User: The target is a DUF4279 domain-containing protein from Chryseobacterium.

Target sequence: MTEYILKIEASKQFFPQITSVLGIEPSKTDYAWELSIKENDEVFTKAIPYFISLIEHKRSELEKIGITGGSVSVWLYKVYIGQCNMEFSPAEMKLLSDHDITLCVSCWEDVKDDQVEKNR

Starting minibinder: QDNPYGLRIDIFRIKDGIYKVEIYLVDEETGKAELVFSKEFDVSGSDDRGFRYLFRFILKIYYLFLRR

The two are predicted to dock like this:
Amino acid sequence: MTEYILKIEASKQFFPQITSVLGIEPSKTDYAWELSIKENDEVFTKAIPYFISLIEHKRSELEKIGITGGSVSVWLYKVYIGQCNMEFSPAEMKLLSDHDITLCVSCWEDVKDDQVEKNR
Amino acid sequence: QDNPYGLRIDIFRIKDGIYKVEIYLVDEETGKAELVFSKEFDVSGSDDRGFRYLFRFILKIYYLFLRR
């Protein structure tokens, strides 16, 4: 399972203003303004270009409410079996860098609790 | 605008409780990959049934390395 999160760190009182500026409801606001996208094998929606498209023309408005470059990050959460292989294209890395956005990765291997091997 | 490198992250179990993380810069045109980060993590003392780690990239630093 793979989940991408656009995370905007701000005081809780500013979350409604972030929503108003971006024009989209967050998925979660427990500790930060977070918008979540879960990717699957059959849907080709690139989370990084999408997140950048939401904020690239709104940076001035975000700055007016105190959201600076360091407050915006993209997180990848991945639960995998066996081996985890992740690739980010040059275009994706350039988008993140051009917009001063940090990429954070958290990976978790799903290891079965009881792996019973028969005796030969 | 710099060299058009992608980023590849590979995570695999070497043996029970020990994981290796490898990070490559990938030239998408040639397919060549350069290893730029490699670290083993020992989690054998954990009660967790999985391996979890969190790391953070600062893409400005990544660009500074590529611009040389």
């Amino acid at each position: 399972m793979t989940e991408y999160i656009l995370k905007i760190e701000a005081s809780k009182q500013f979350f409604p203003q972030i929503t108003s500026v971006l024009g989209i409801e967050p998925s979660k606001t427990d500790y930060a303004w977070e918008l979540s996208i879960k990717e699957n094998d059959e849907v080709f929606t690139k989370a990084i270009p999408y997140f950048i498209s939401l904020i690239e023309h709104k940076r001035s408005e975000l700055e007016k409410i105190g959201i600076t470059g360091g407050s915006v990050s993209v997180w990848l959460y991945k639960v995998y079996i066996g081996q985890c292989n992740m690739e980010f294209s040059p275009a994706e890395m350039k988008l993140l860098s051009d917009h001063d956005i940090t990429l954070c990765v958290s990976c978790w291997e799903d290891v079965k609790d009881d792996q019973v091997e028969k005796n030969r | 605008q710099d060299n058009p490198y992608g980023l590849r992250i590979d995570i695999f179990r070497i043996k029970d409780g020990i994981y290796k993380v490898e990070i490559y810069l990938v030239d998408e045109e040639t397919g060549k990959a350069e290893l730029v980060f490699s670290k083993e993590f020992d989690v054998s003392g954990s009660d967790d049934r999985g391996f979890r780690y969190l790391f953070r990239f600062i893409l400005k630093i990544y660009y500074l390395f590529l611009r040389r």

Reply: Every structure and outcome here is predicted by computation, not measured.

User: What do E28K and F57Y do to the binder?

Reply: The pair is computed to be unfavorable. Originally, binder Glu28 rests against target Pro90, and binder Phe57 makes a backbone hydrogen bond with target Leu103. The variant cannot be placed reliably, so its contacts offer no explanation. The starting design remains the running best.

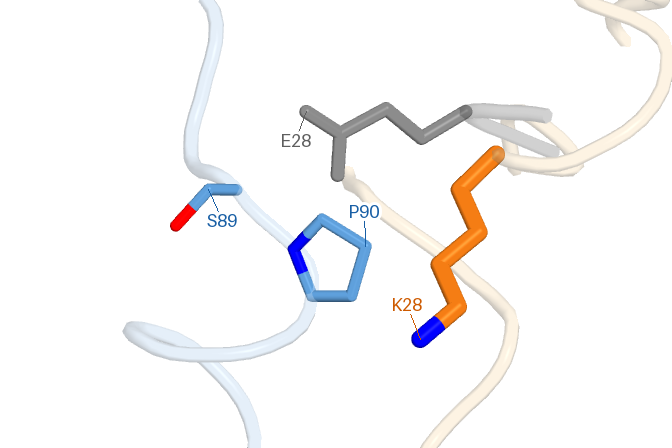
E28K is shown near target Ser89 and Pro90, with the old side chain gray, the new one orange and target residues blue. Throughout, dashed lines are the polar contacts of just the one model drawn; the discussion ignores those that don't recur across predictions.

User: What about G6S?

Reply: Predicted affinity is essentially unchanged, and the mutation is not kept. Gly6, in the binder's first strand, only grazes the target, while serine hydrogen-bonds to target Glu87 and meets Ser89 and Pro90. The binder shifts, gaining contacts along its fourth strand but parting its Tyr62 from target Met93, so the effects may cancel.

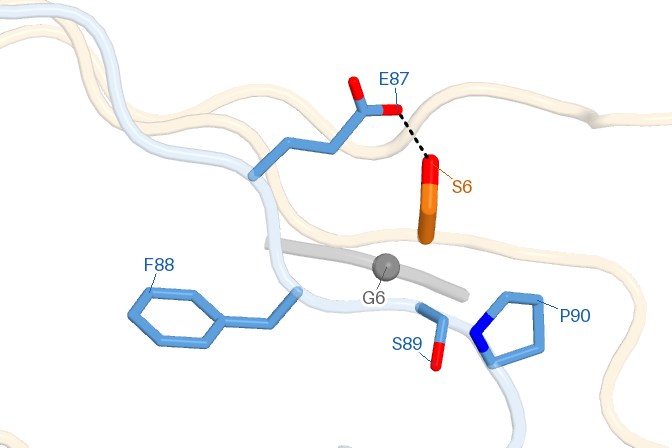
G6S is shown with target Glu87, Phe88, Ser89 and Pro90.

User: And R8Q with Y62R?

Reply: Predicted affinity falls sharply. In the running best, binder Arg8 lies against target Glu87, and Tyr62, on the binder's helix, against target Met93. No dependable complex emerges. Removing a positive charge near an acid could hurt, as could adding one beside methionine.

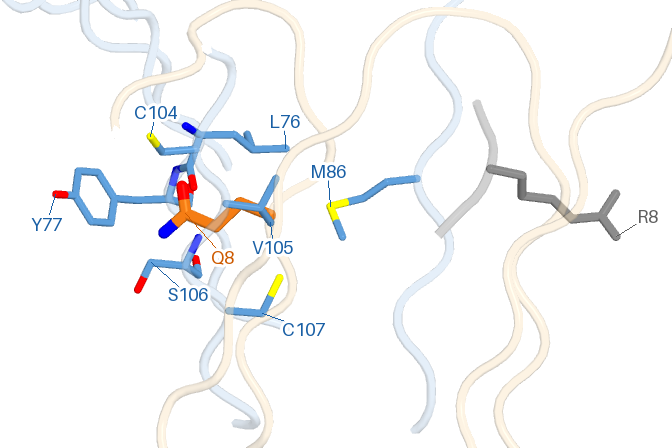
R8Q is overlaid on the earlier pose, with target residues including Tyr77, Met86 and Val105.

User: How do G6Y, D10L and R52L fare?

Reply: This variant underperforms in silico. Leucine cannot reproduce the hydrogen bond from binder Asp10 to target Asn85, binder Arg52 had leaned on target Trp108, and tyrosine adds bulk where glycine had none. With the new arrangement uncertain, no single mutation can be blamed.

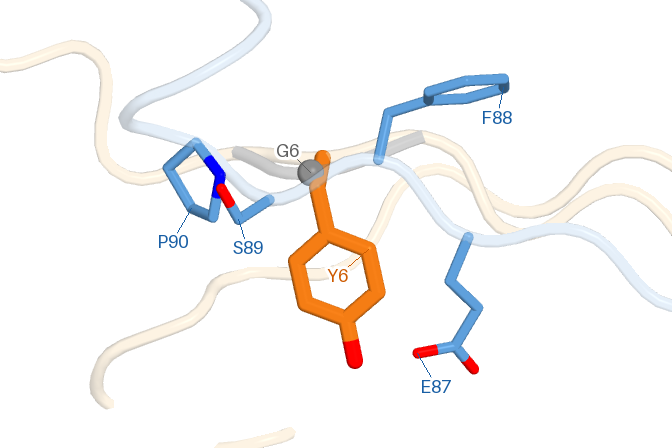
G6Y is overlaid on the earlier pose beside target Glu87 through Pro90.

User: What happens with I11P and D48G?

Reply: They are predicted to destabilize the complex greatly. Binder Ile11 touches target Cys107 and pairs its backbone with target Cys84, while binder Asp48 only brushes target Trp108. The variant has no trustworthy placement, but proline lacks an amide hydrogen and plausibly disrupts the strand pairing.

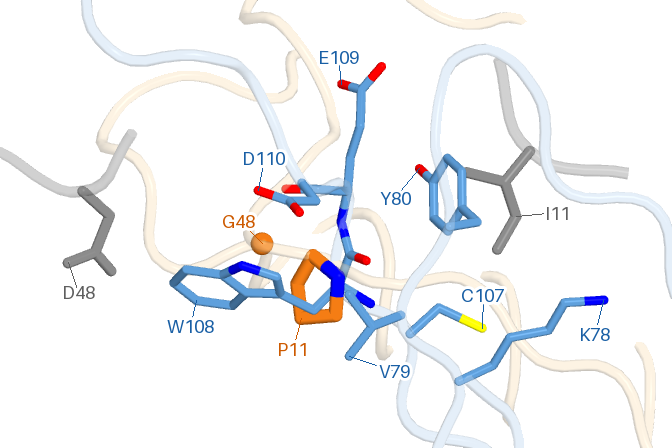
I11P and D48G are overlaid on the earlier pose, with target residues including Tyr80, Cys107 and Trp108.

User: What about Y53I and F57L?

Reply: Predicted affinity rises, and both enter the running best. The binder's fourth strand slides along the target: the backbone bond at binder position 53 moves from target Cys107 to Glu109, and that at 57 from target Leu103 to Val105. Binder Tyr62 leaves target Met93. Smaller aliphatic side chains may suit this edge better than rings, though neither mutation is tested alone.

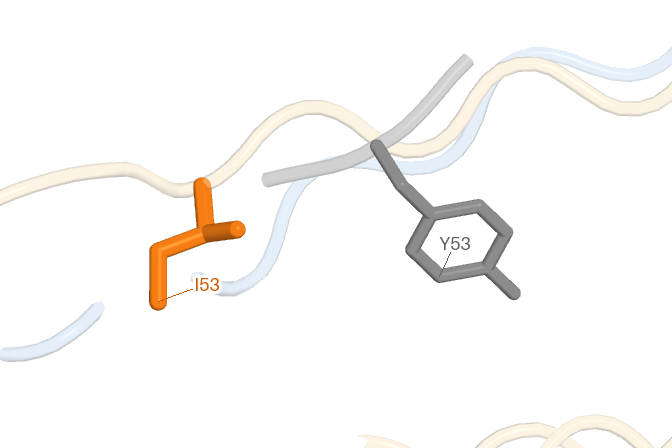
Y53I is shown with the old binder overlaid on the new pose and no target residue close enough to draw.

User: And R8M with K60P?

Reply: The combination is computed to be strongly unfavorable. It removes two binder charges: Arg8, beside target Glu87, and Lys60, which forms a salt bridge with target Asp100. Proline might also distort the helix, but no reliable structure shows this.

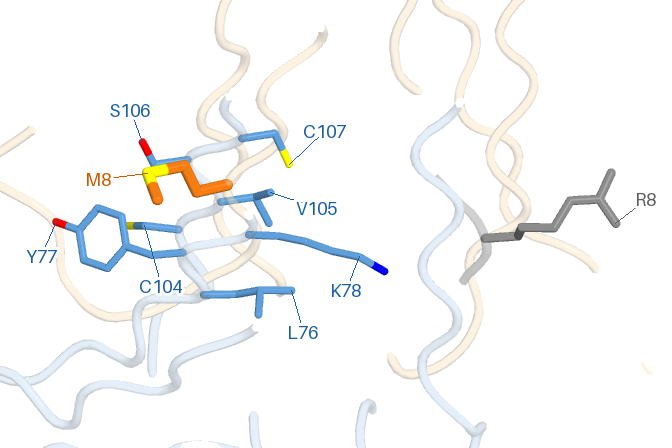
R8M is overlaid on the earlier pose, with target residues including Tyr77, Val105 and Ser106.

User: What do I11V and F55L do?

Reply: They outperform the running best in silico and are carried forward. Binder Val11 preserves isoleucine's backbone bond to target Cys84 and its contact with Cys107. Binder Leu55 pairs with target Val105, whereas phenylalanine had shifted to target Cys107. This restores the starting alignment, perhaps because compact hydrophobic side chains fit it more easily.

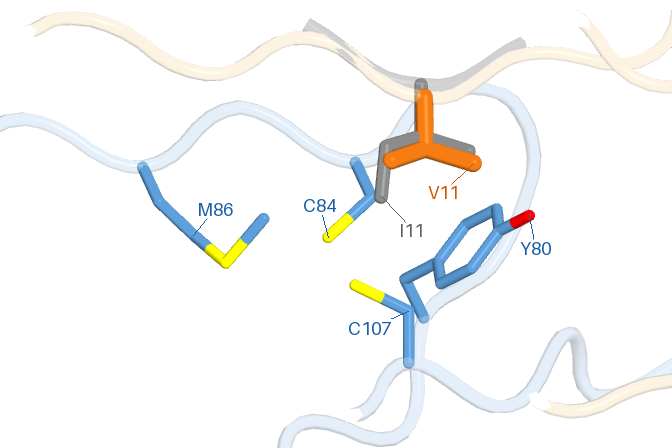
I11V is shown with target Tyr80, Cys84, Met86 and Cys107.

User: How about D27N, L59M and L66V?

Reply: They are predicted to stabilize the complex, and all three are kept. Leu59, on the binder's helix, touches target Met93, Leu96 and Ser97; the longer, flexible methionine also reaches Thr102 and Leu103. Binder Ile58 gains target Leu103 and Val105, and binder Ile9 replaces Leu7 against target Phe88. Binder positions 27 and 66 make no lasting target contact, so Met59 is the likeliest contributor, though it is not isolated.

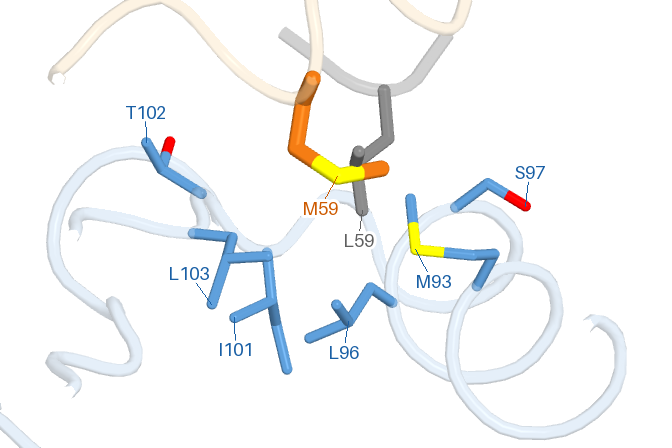
L59M is shown with target residues including Met93, Leu96, Ser97, Thr102 and Leu103.

User: What about L7F, R13Y and I58L?

Reply: Predicted affinity falls steeply. Tyrosine cannot keep the salt bridge from binder Arg13 to target Glu109. The other mutations reshape binder Leu7, against target Met93, and binder Ile58, against target Leu103 through Val105. The variant's placement is unresolved, leaving the cause open.

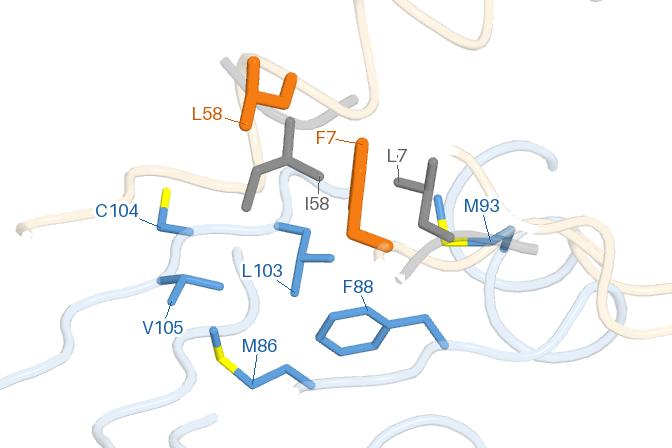
L7F and I58L are overlaid on the earlier pose, with target residues including Phe88, Met93 and Leu103.

User: And L7F with R8I and I58V?

Reply: This variant underperforms by a wide margin in silico. Binder Phe7 and Ile8 keep their predecessors' partners, but the shorter Val58 loses hold of target Leu103 through Val105. Binder Met59 loses target Leu96 and Thr102, and binder Asp10 switches from target Asn85 to Gln83. Looser helix packing and the missing charge near target Glu87 may both matter.

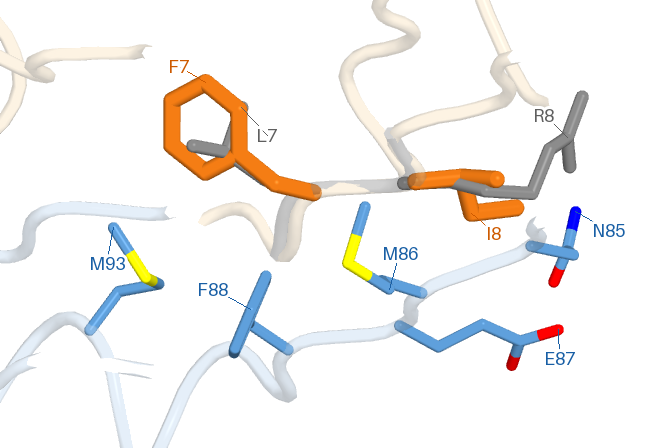
L7F and R8I are shown with target Asn85 through Phe88 and Met93.

User: What does R52L do alone?

Reply: It is computed to be unfavorable. Leucine retains arginine's contact with target Trp108 and adds Ser106, but binder Ile9 loses target Phe88, and binder Ile58 loses target Leu103 and Cys104. Arginine's flat, charged tip may suit the tryptophan ring better.

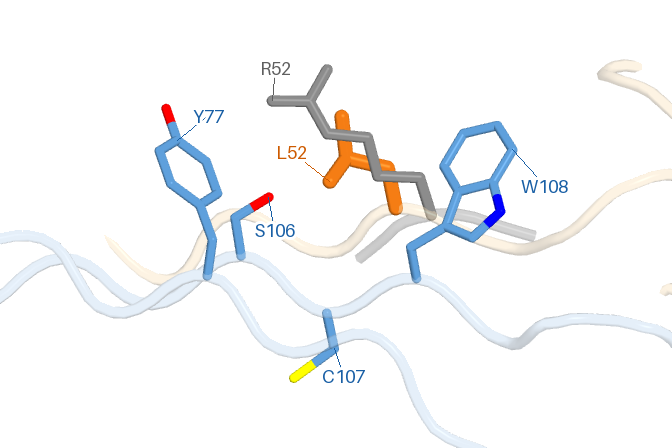
R52L is shown with target Tyr77, Ser106, Cys107 and Trp108.

User: How do L55F, I58L and Y62R fare?

Reply: Predicted affinity falls. Binder Phe55 touches target Val105 but lacks leucine's backbone bond to it. On the binder's helix, Leu58 merely skims target Thr102, Arg62 leaves target Met93, and Met59 loses target Leu96 and Ser97. New contacts by binder Leu7 and Ile61 apparently do not compensate.

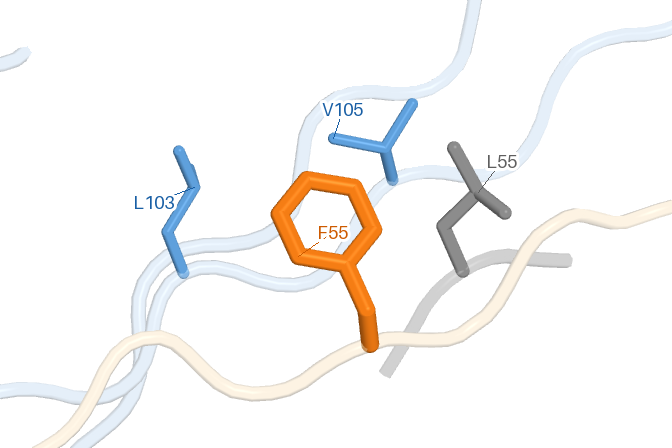
L55F is shown with target Leu103 and Val105.

User: What about Y5S, V11F and I53T?

Reply: They are predicted to destabilize the complex severely. Binder position 5 stays marginal, and Phe11 adds target Tyr80 to valine's contacts. However, binder Thr53 loses the backbone bond to target Cys107, and binder Ile58 and Met59 shed contacts. A bulky ring at 11 or a polar group at 53 may unsettle the fit.

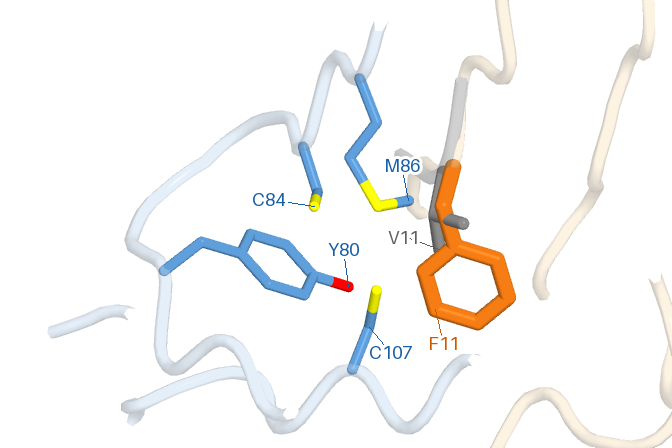
V11F is shown with target Tyr80, Cys84, Met86 and Cys107.

User: And R13H with G50E?

Reply: The pair is computed to be highly unfavorable. Histidine, shorter and mostly neutral, is unlikely to preserve binder Arg13's salt bridge to target Glu109, and replacing binder Gly50 puts an acid near that same glutamate. This is inference, since no convincing complex is predicted.

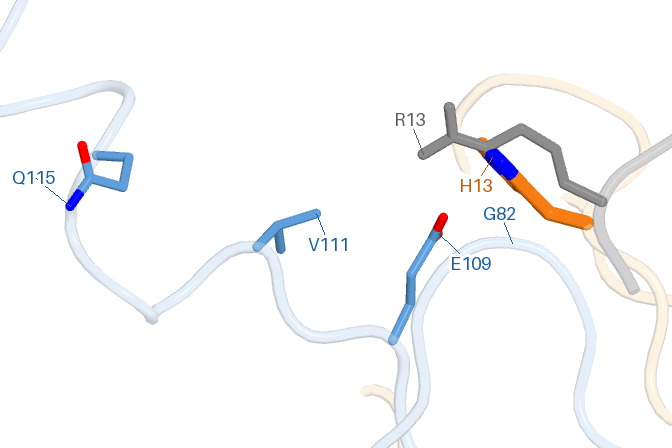
R13H is shown with target Gly82, Glu109, Val111 and Gln115.

User: What does P4N do?

Reply: Predicted affinity rises, and the mutation joins the running best. In this binder loop, proline and asparagine alike only graze target Pro90, so the contacts do not explain the gain.

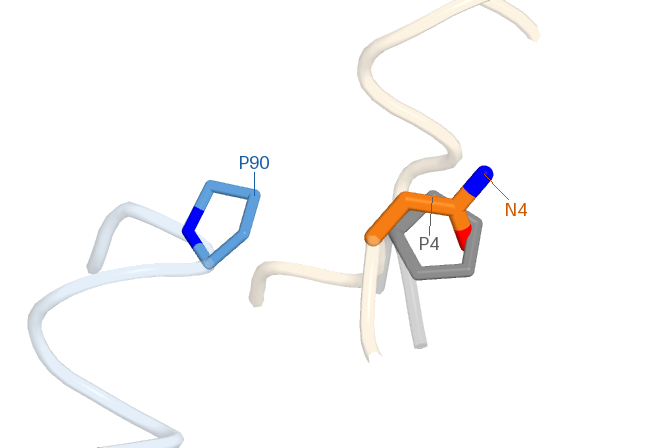
P4N is shown beside target Pro90.

User: How about G6S, E28L and G50R?

Reply: The variant underperforms heavily in silico. Binder Ser6 gains a hydrogen bond to target Glu87, Leu28 stays on target Pro90, Arg50 settles against target Trp108, and Lys60 bridges to target Asp100. Yet binder Arg8, Arg56 and Ile58 lose target Glu87, Trp75 and Leu103, respectively. The new contacts may displace more useful ones.

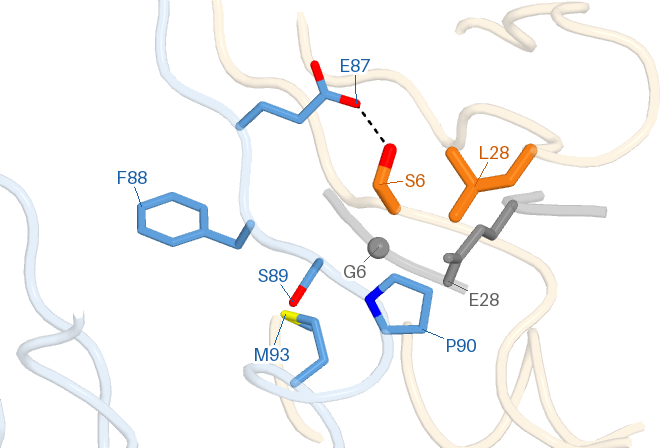
G6S and E28L are shown with target Glu87 through Pro90 and Met93.

User: What happens with L54T?

Reply: It is predicted to destabilize the complex. Leu54, in the binder's fourth strand, covers target Trp75 and Ser106, whereas threonine meets target Cys104 instead. Among other changes, binder Arg56 also leaves target Trp75. A small polar side chain probably covers this surface less well.

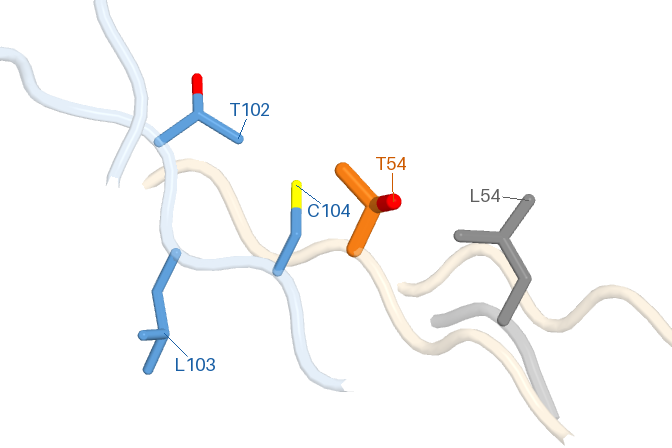
L54T is shown near target Thr102, Leu103 and Cys104, with the old binder overlaid on the new pose.

User: And I23Y together with L54T?

Reply: Predicted affinity falls far below that of the running best. Binder Thr54 keeps target Trp75 but loses Ser106, and binder Val11 loses target Cys107. Position 23, in the binder's second strand, has no stable target contact either way, so tyrosine may act by disturbing the binder's own fold.

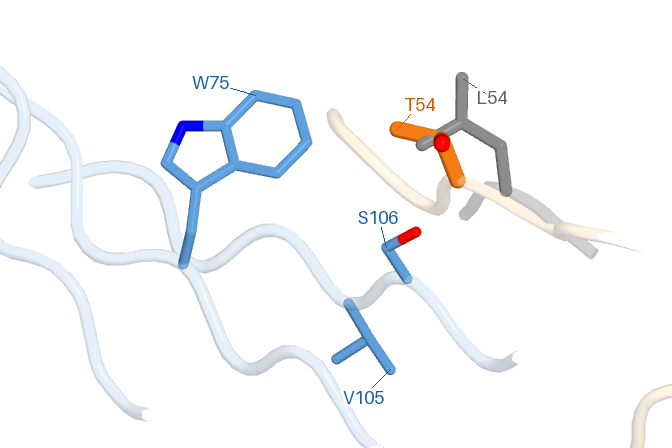
L54T is shown with target Trp75, Val105 and Ser106.

User: Which design is best overall?

Reply: The design carrying P4N, I11V, D27N, Y53I, F55L, F57L, L59M and L66V. It far outperforms the start in silico, and its interface is predicted with confidence.

Final sequence: QDNNYGLRIDVFRIKDGIYKVEIYLVNEETGKAELVFSKEFDVSGSDDRGFRILLRLIMKIYYLFVRR

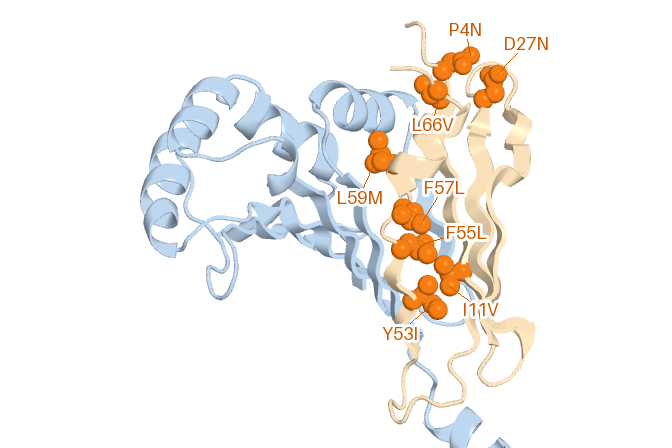
The whole final complex is shown with the target pale blue, the binder pale orange and side chains that differ from the start as orange spheres.

User: What does this target want from a binder?

Reply: The predictions favor backbone pairing along two edges: binder Leu7, Ile9 and Val11 with target Phe88, Met86 and Cys84, and binder Ile53 and Leu55 with target Cys107 and Val105. Aliphatic side chains appear to suit these positions. On the binder's helix, they favor branched Ile58, flexible Met59 and aromatic Tyr62 over the target's hydrophobic Met93, Leu96, Leu103 and Val105.

Around that core, they favor hydrophobic Leu54 on the binder against target Trp75, and binder arginines at 8, 13 and 52 beside target Glu87, Glu109 and Trp108. Single mutations support Arg52 and Leu54; the other preferences are inferred from combinations and contacts. With that caution, the predictions argue against removing those arginines, placing proline in the pairing strands or helix, putting aromatic rings at binder positions 7, 11 or 55, and replacing binder Gly50 or Ile58.